# Side-chain swaps in a minibinder against a Cellvibrio PoNi domain protein

The target was a PoNi C-terminal domain-containing protein from an unclassified Cellvibrio.

Target sequence: MRNEEYFNEAIKFTDEYISEEIEYINTTNPLKPLAAMKTSAGLCQITLDRLEFCYSRGDKIEKSKNYLIDLLKYREMQLHYADLLPKEEEKHRVEWERLGFSTYKETFTWLAFAVSAGASQEYLKKLFYLVDNTGLDILFDRIAVKLGDTDRPIGTKVLYAKPYQLLLDALEAKKEQQPMLMNKFMDAWYPACVKNGFYDTHNITNNFGYAGYWCFEAALVTLVFNLDDSGYRNHKYYPAALVHGD

Starting minibinder sequence: MTRAEQINKAILEILFNGKPEHKIVFPFKKLSLKEQIEFVEKNKDTIIKERGDDHSVNLLYRIIARKAKRLAKQ

Computed backbone of the complex, before any changes:
């Protein structure tokens, strides 16, 4: 009851924020391309949070398909406004487009929802085109190649070894060792990833931007590479419903 | 520490530790209009310096402007 009420409020908040920021883009004259670019990136981030709030509330992925469409649209808007930047501002787009630690995690989460929802090859091809960052990260590149981006060069290392080297280790391990490594990855995942907004703000009743503690990266790799999750399915951070439905 | 002071501290922690700025919107909206204005006027120069641009401050001013408009219609 209390947890459902929290997620209902959070979802209402995200819908209001999205509406307000779209209105800002549509009604501001003149609209500076740099501000619109950054606002579009924020729309991607909050829409992804909405998918996570809905998952934590217990919603089936089918109810969230429209927000996957919106995510792709907002990323496309981000790149559109980046292309309109004056010459002296073009350098600013790099920080918003590169796979930083937060956007790396967010991209894996986006893919986990998209793959779970049965996203088309057309959707995935556009996603990989818009995200780009080709040849930089072995996990992302291998996932993209497995999902149909077959001409993509594959990077030689994991960009953020803590915690993501463990995920690569699990993917490359013998079947007998995968459950142990996946469990180890998810144990390391929380302190490495969740601290980015939730861990340090537990002293109040409503966590700032708390969407649930879900390692969607583990579900993504499980779905994409058809891993047997029976040995790690019950891990507290593992989003089993995204993998198995229901 | 007052509720507003707790919220202000949490917002600054998000902004000064390189977190995505959309994470500040929910806690900032819990502040009164007066508290929102005071926060931004006190902290804007430091936020711009720490973040390297004015995007977060401009977002907060949009939230303030929307709240002021909504209250004026009541």

All structures and binding effects here were computed in silico rather than measured.

## Step 1: F26G + K29V + R62K

What F26G + K29V + R62K did was sharply reduce predicted binding. In the starting design, binder F26 lay against target F13 and N206, K29 touched target F13 and paired with E20, and R62 paired with target E21 while leaning on Y24. The variant could not be placed reliably. Losing an aromatic ring and a charge plausibly hurt, but no single swap could be blamed. The start remained the working design.

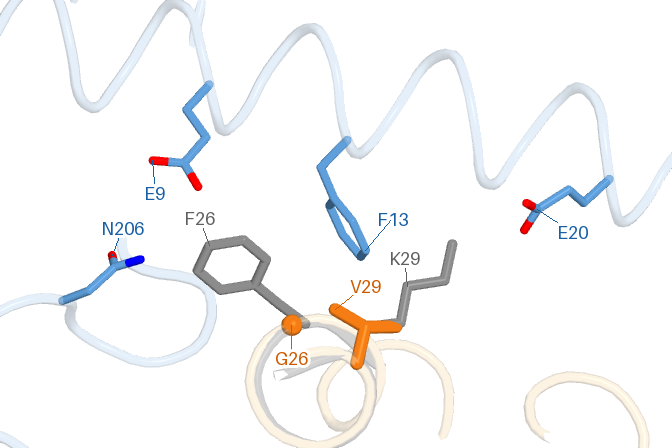
F26G and K29V overlaid on the earlier pose near target E9, F13, E20 and N206, with old side chains gray, new ones orange and target residues blue. These views use one predicted model apiece and draw its polar contacts as dashes; the text goes by what most predictions agree on, which may be fewer bonds.

## Step 2: A10I + E13R + R62I

For A10I + E13R + R62I, predicted affinity was far down, and no dependable pose emerged. Binder A10 and E13 had made no consistent contact, whereas R62 had formed a salt bridge with target E21. Isoleucine cannot supply that charge, though the other swaps may also have contributed.

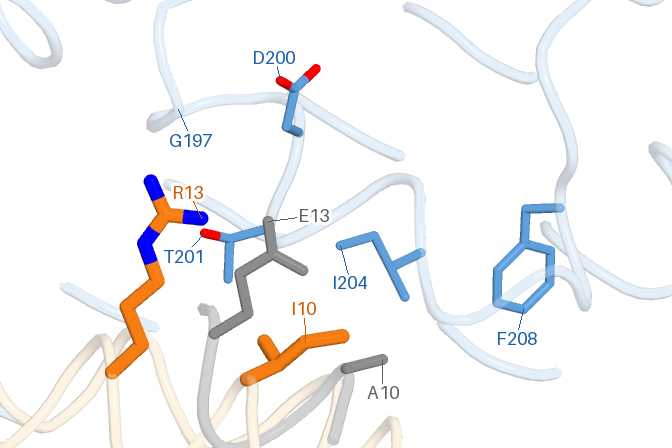
E13R and A10I, with target G197, D200, T201, I204 and F208.

## Step 3: H22N

With H22N installed, the design was predicted to be an inferior binder. H22, on binder helix 2, had hydrogen-bonded to target Q45 and D49 and rested against Q45 and I46. Asparagine kept the D49 bond and the Q45 packing but lost the rest, suggesting that the smaller amide filled this site less well. A new contact between binder F26 and target F53 did not compensate.

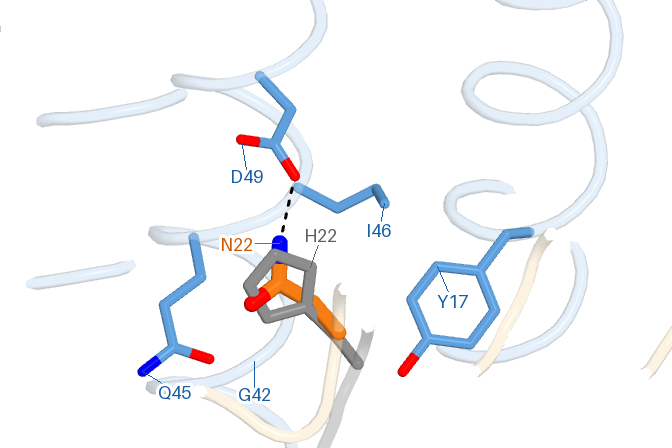
H22N among target Y17, Q45, I46 and D49.

## Step 4: A10L + E13N + R66K

A10L + E13N + R66K, placed in the working design, shifted modelled binding very unfavorably. R66, on binder helix 4, had bridged to target E20 and E21 and hydrogen-bonded to the E20 backbone. Lysine keeps the charge but lacks arginine's broad hydrogen-bonding head. With no reliable pose and simultaneous changes in helix 1, the cause stayed open.

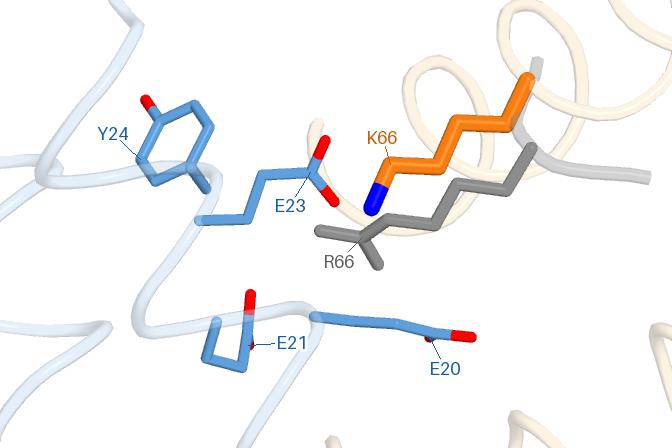
R66K beside target E20, E21, E23 and Y24.

## Step 5: K19S

The K19S mutant looked like a setback in the prediction. From a binder loop, K19 had hydrogen-bonded to the backbone of target K195 and touched N196. Serine held no lasting contact, and the binder adopted a different pose, hinting that this loop influenced docking.

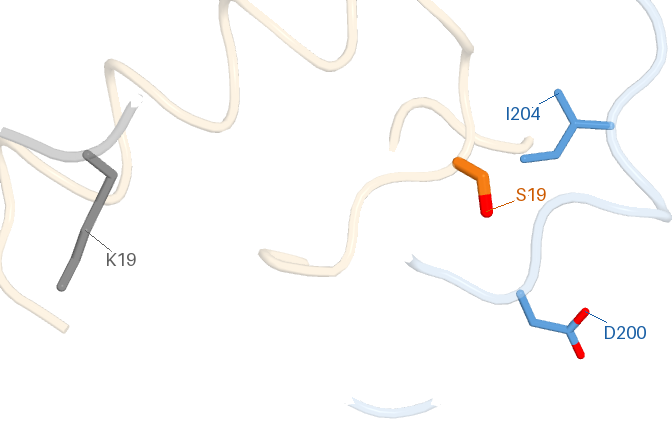
K19S near target D200 and I204, with the old binder overlaid on the new pose.

## Step 6: E13H

Following E13H, computed binding was greatly reduced, and the binder found no trustworthy placement. E13, on binder helix 1, had no stable target partner, so contacts did not explain the loss. Steps 2 and 4 had also removed this glutamate, which made their losses harder to pin on the arginine swaps.

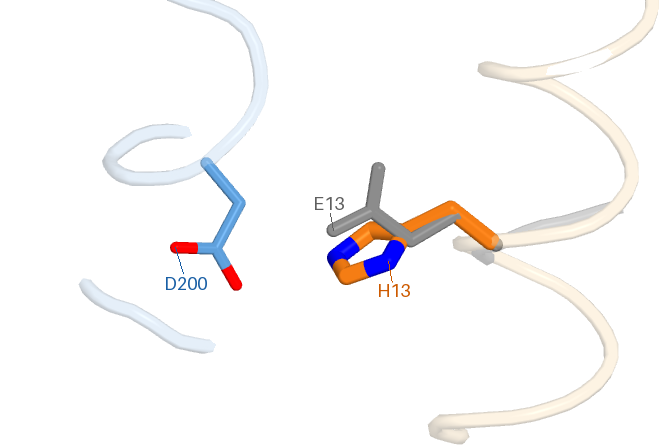
E13H overlaid on the earlier pose, near target D200.

## Step 7: H22E

What H22E did was cut predicted binding severely. Glutamate still touched target Q45, but histidine's hydrogen bonds and its contact with target I46 disappeared, and the pose moved. The new carboxylate sat close to target E106. Repulsion may explain why it fared worse than neutral asparagine had.

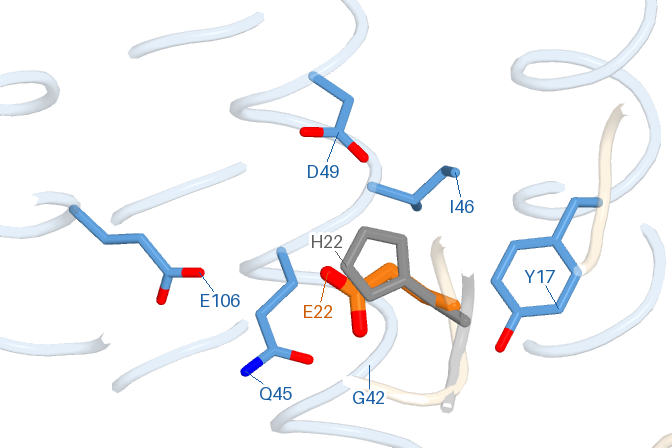
H22E among target Y17, Q45, I46, D49 and E106.

## Step 8: K19G

For K19G, predicted affinity was up, and the variant became the working design. Glycine gave up lysine's contacts with target K195 and N196 and only grazed F198, so direct contacts did not account for the gain. Since serine had hurt, shortening the side chain was not enough. Glycine may have allowed a loop conformation that neither lysine nor serine could easily adopt.

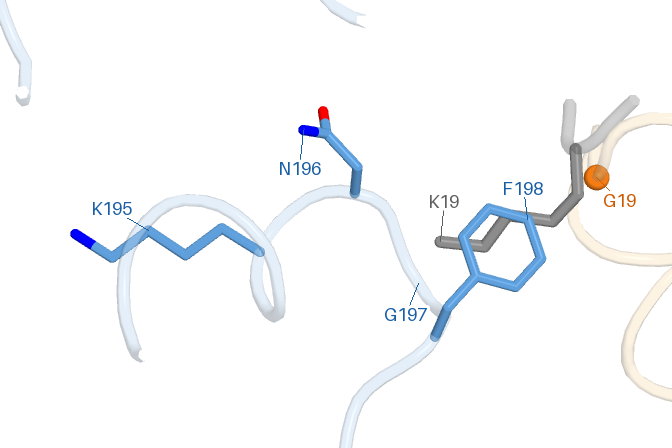
K19G beside target K195, N196, G197 and F198.

## Step 9: A10V

With A10V installed, the design was modelled as a roughly equivalent binder. In the working design, binder A10 now rested on target I204, and valine did the same. Neither the extra bulk nor a new contact between binder N17 and target F198 brought a clear benefit, so alanine stayed.

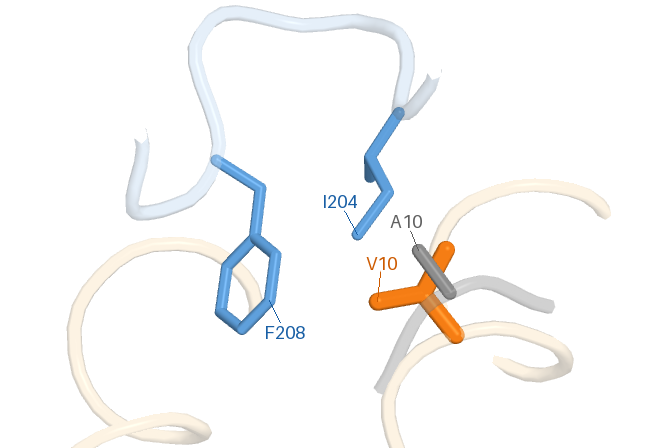
A10V near target I204 and F208.

## Step 10: V25L

V25L, placed in the working design, shifted predicted binding favorably and was carried forward. On binder helix 2, valine had reached only target Y17, while leucine reached both F13 and Y17. Neighboring binder F26 gained contacts with target T14, I46 and F53 and left E9. The wider nonpolar packing apparently outweighed a lost salt bridge between binder K29 and target E20.

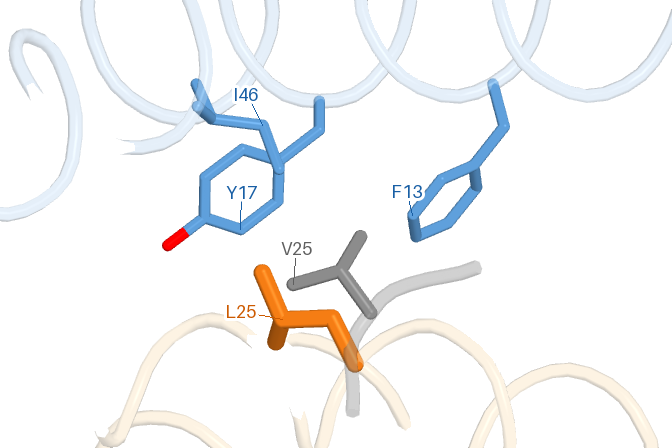
V25L with target F13, Y17 and I46.

## Step 11: K29Y

The K29Y mutant looked like a long stride backward in modelled binding. Binder K29 had lain against target F13, whereas tyrosine met target I204, N207 and G209 in a different pose. Lysine probably suited the original site because its flexible chain could pack on a ring while holding positive charge near an acidic helix.

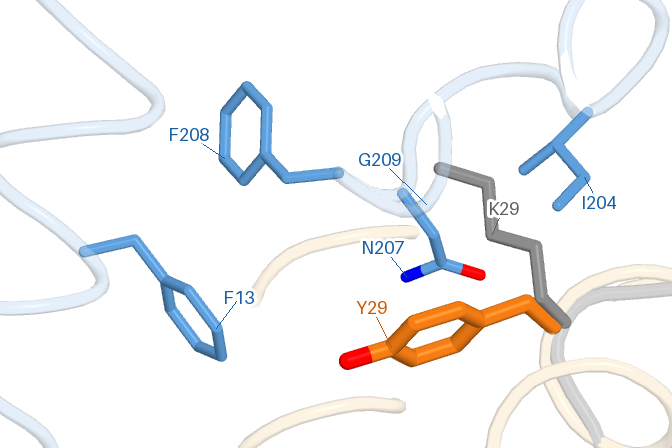
K29Y with target F13, I204, N207 and G209, the old binder overlaid on the new pose.

## Step 12: K73A

Following K73A, predicted binding was essentially unaltered. Neither residue, near the end of binder helix 4, made a persistent target contact, as befits a position outside the interface. The working design kept lysine.

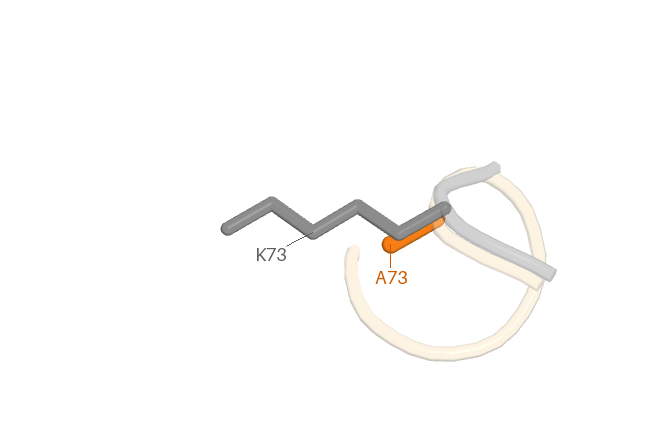
K73A, with no target residue near enough to draw.

## Step 13: P27F

What P27F did, basically, was leave computed binding as it was. Proline on binder helix 2 had sat against target F208. Phenylalanine met target N207 instead, as did binder K30. This seemed an even trade of contacts, and proline was retained.

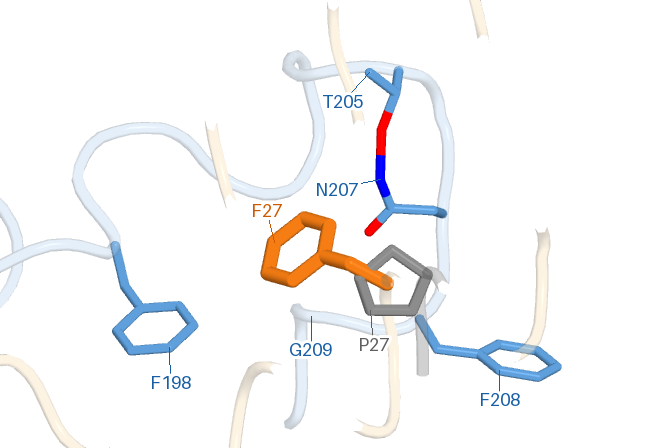
P27F near target F198, T205, N207, F208 and G209.

## Step 14: G18Y

For G18Y, predicted affinity fell steeply, and the swap was dropped. Binder loop residue G18 had no regular partner, while tyrosine reached target E95 and W96. The pose shifted and other contacts formed, including a hydrogen bond from binder H55 to target E21. However, binder F26 lost target T14 and I46, and binder K29 lost target F13. The new contacts may have come at the expense of more valuable central packing.

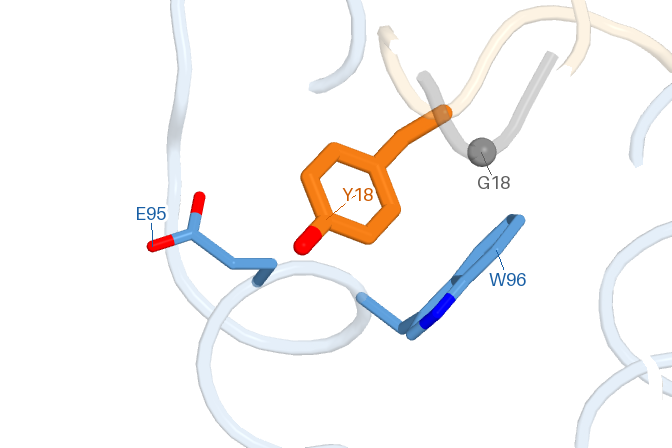
G18Y with target E95 and W96, the old binder overlaid on the new pose.

## Step 15: E21D + L25V + H55N

With E21D + L25V + H55N installed, the design was predicted to be a superior binder and became the working design. Binder position 21 went from brushing target W96 to brushing Y17. Valine, restored at 25, kept both of leucine's partners, target F13 and Y17. Position 55, on binder helix 4, moved from target K38 to A35.

Meanwhile, binder H22 gained packing against target Y17 and D49 but lost its hydrogen bond to Q45, and binder F26 exchanged target T14 and I46 for A10. No swap was isolated, so the gain belonged to the set and did not show that valine beat leucine.

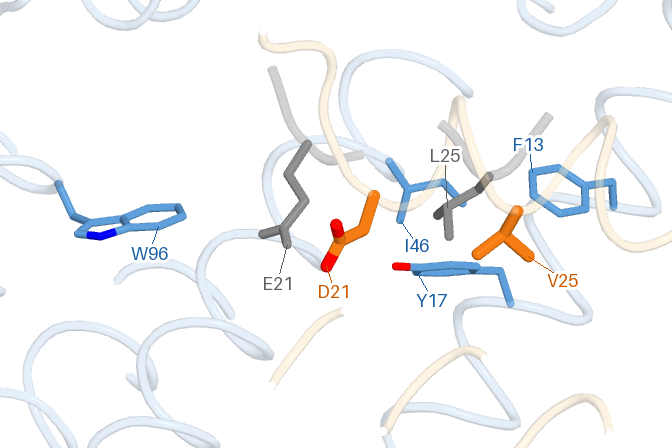
L25V and E21D with target F13, Y17, I46 and W96.

## The final design

The best variant came from step 15 and differed from the start by K19G + E21D + H55N. It was predicted to bind far better than the start, with a confidently modelled interface.

Final sequence: MTRAEQINKAILEILFNGGPDHKIVFPFKKLSLKEQIEFVEKNKDTIIKERGDDNSVNLLYRIIARKAKRLAKQ

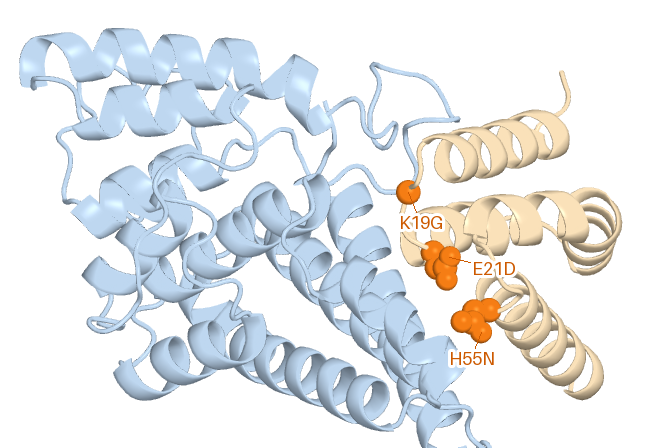
The final complex, with the target pale blue, the binder pale orange and side chains that differ from the start as orange spheres.

## What this target wants from a binder

The predictions favored a nonpolar center on binder helix 2: valine or leucine at 25 against target F13 and Y17, F26 against target A10, F13, F208 and G209, and P27 against target F208, although phenylalanine was tolerated at 27. At binder position 22, they preferred histidine, which combined ring packing with a hydrogen bond to target D49.

Complementary charges surrounded that center in the final model, though most were not tested singly. Binder K23 paired with target D49, K29 with E16 and E20, and K30 with E9. On helix 4, binder R62 paired with target E21 and R66 with E23, while L59 and N55 packed against target Y17 and A35, respectively. Binder D53 met target K38.

The predictions also favored glycine at binder positions 18 and 19 and glutamate at 13, despite little direct contact. They disfavored asparagine and especially glutamate at 22, serine at 19, and tyrosine at 18 or 29, where new contacts came with a displaced binder.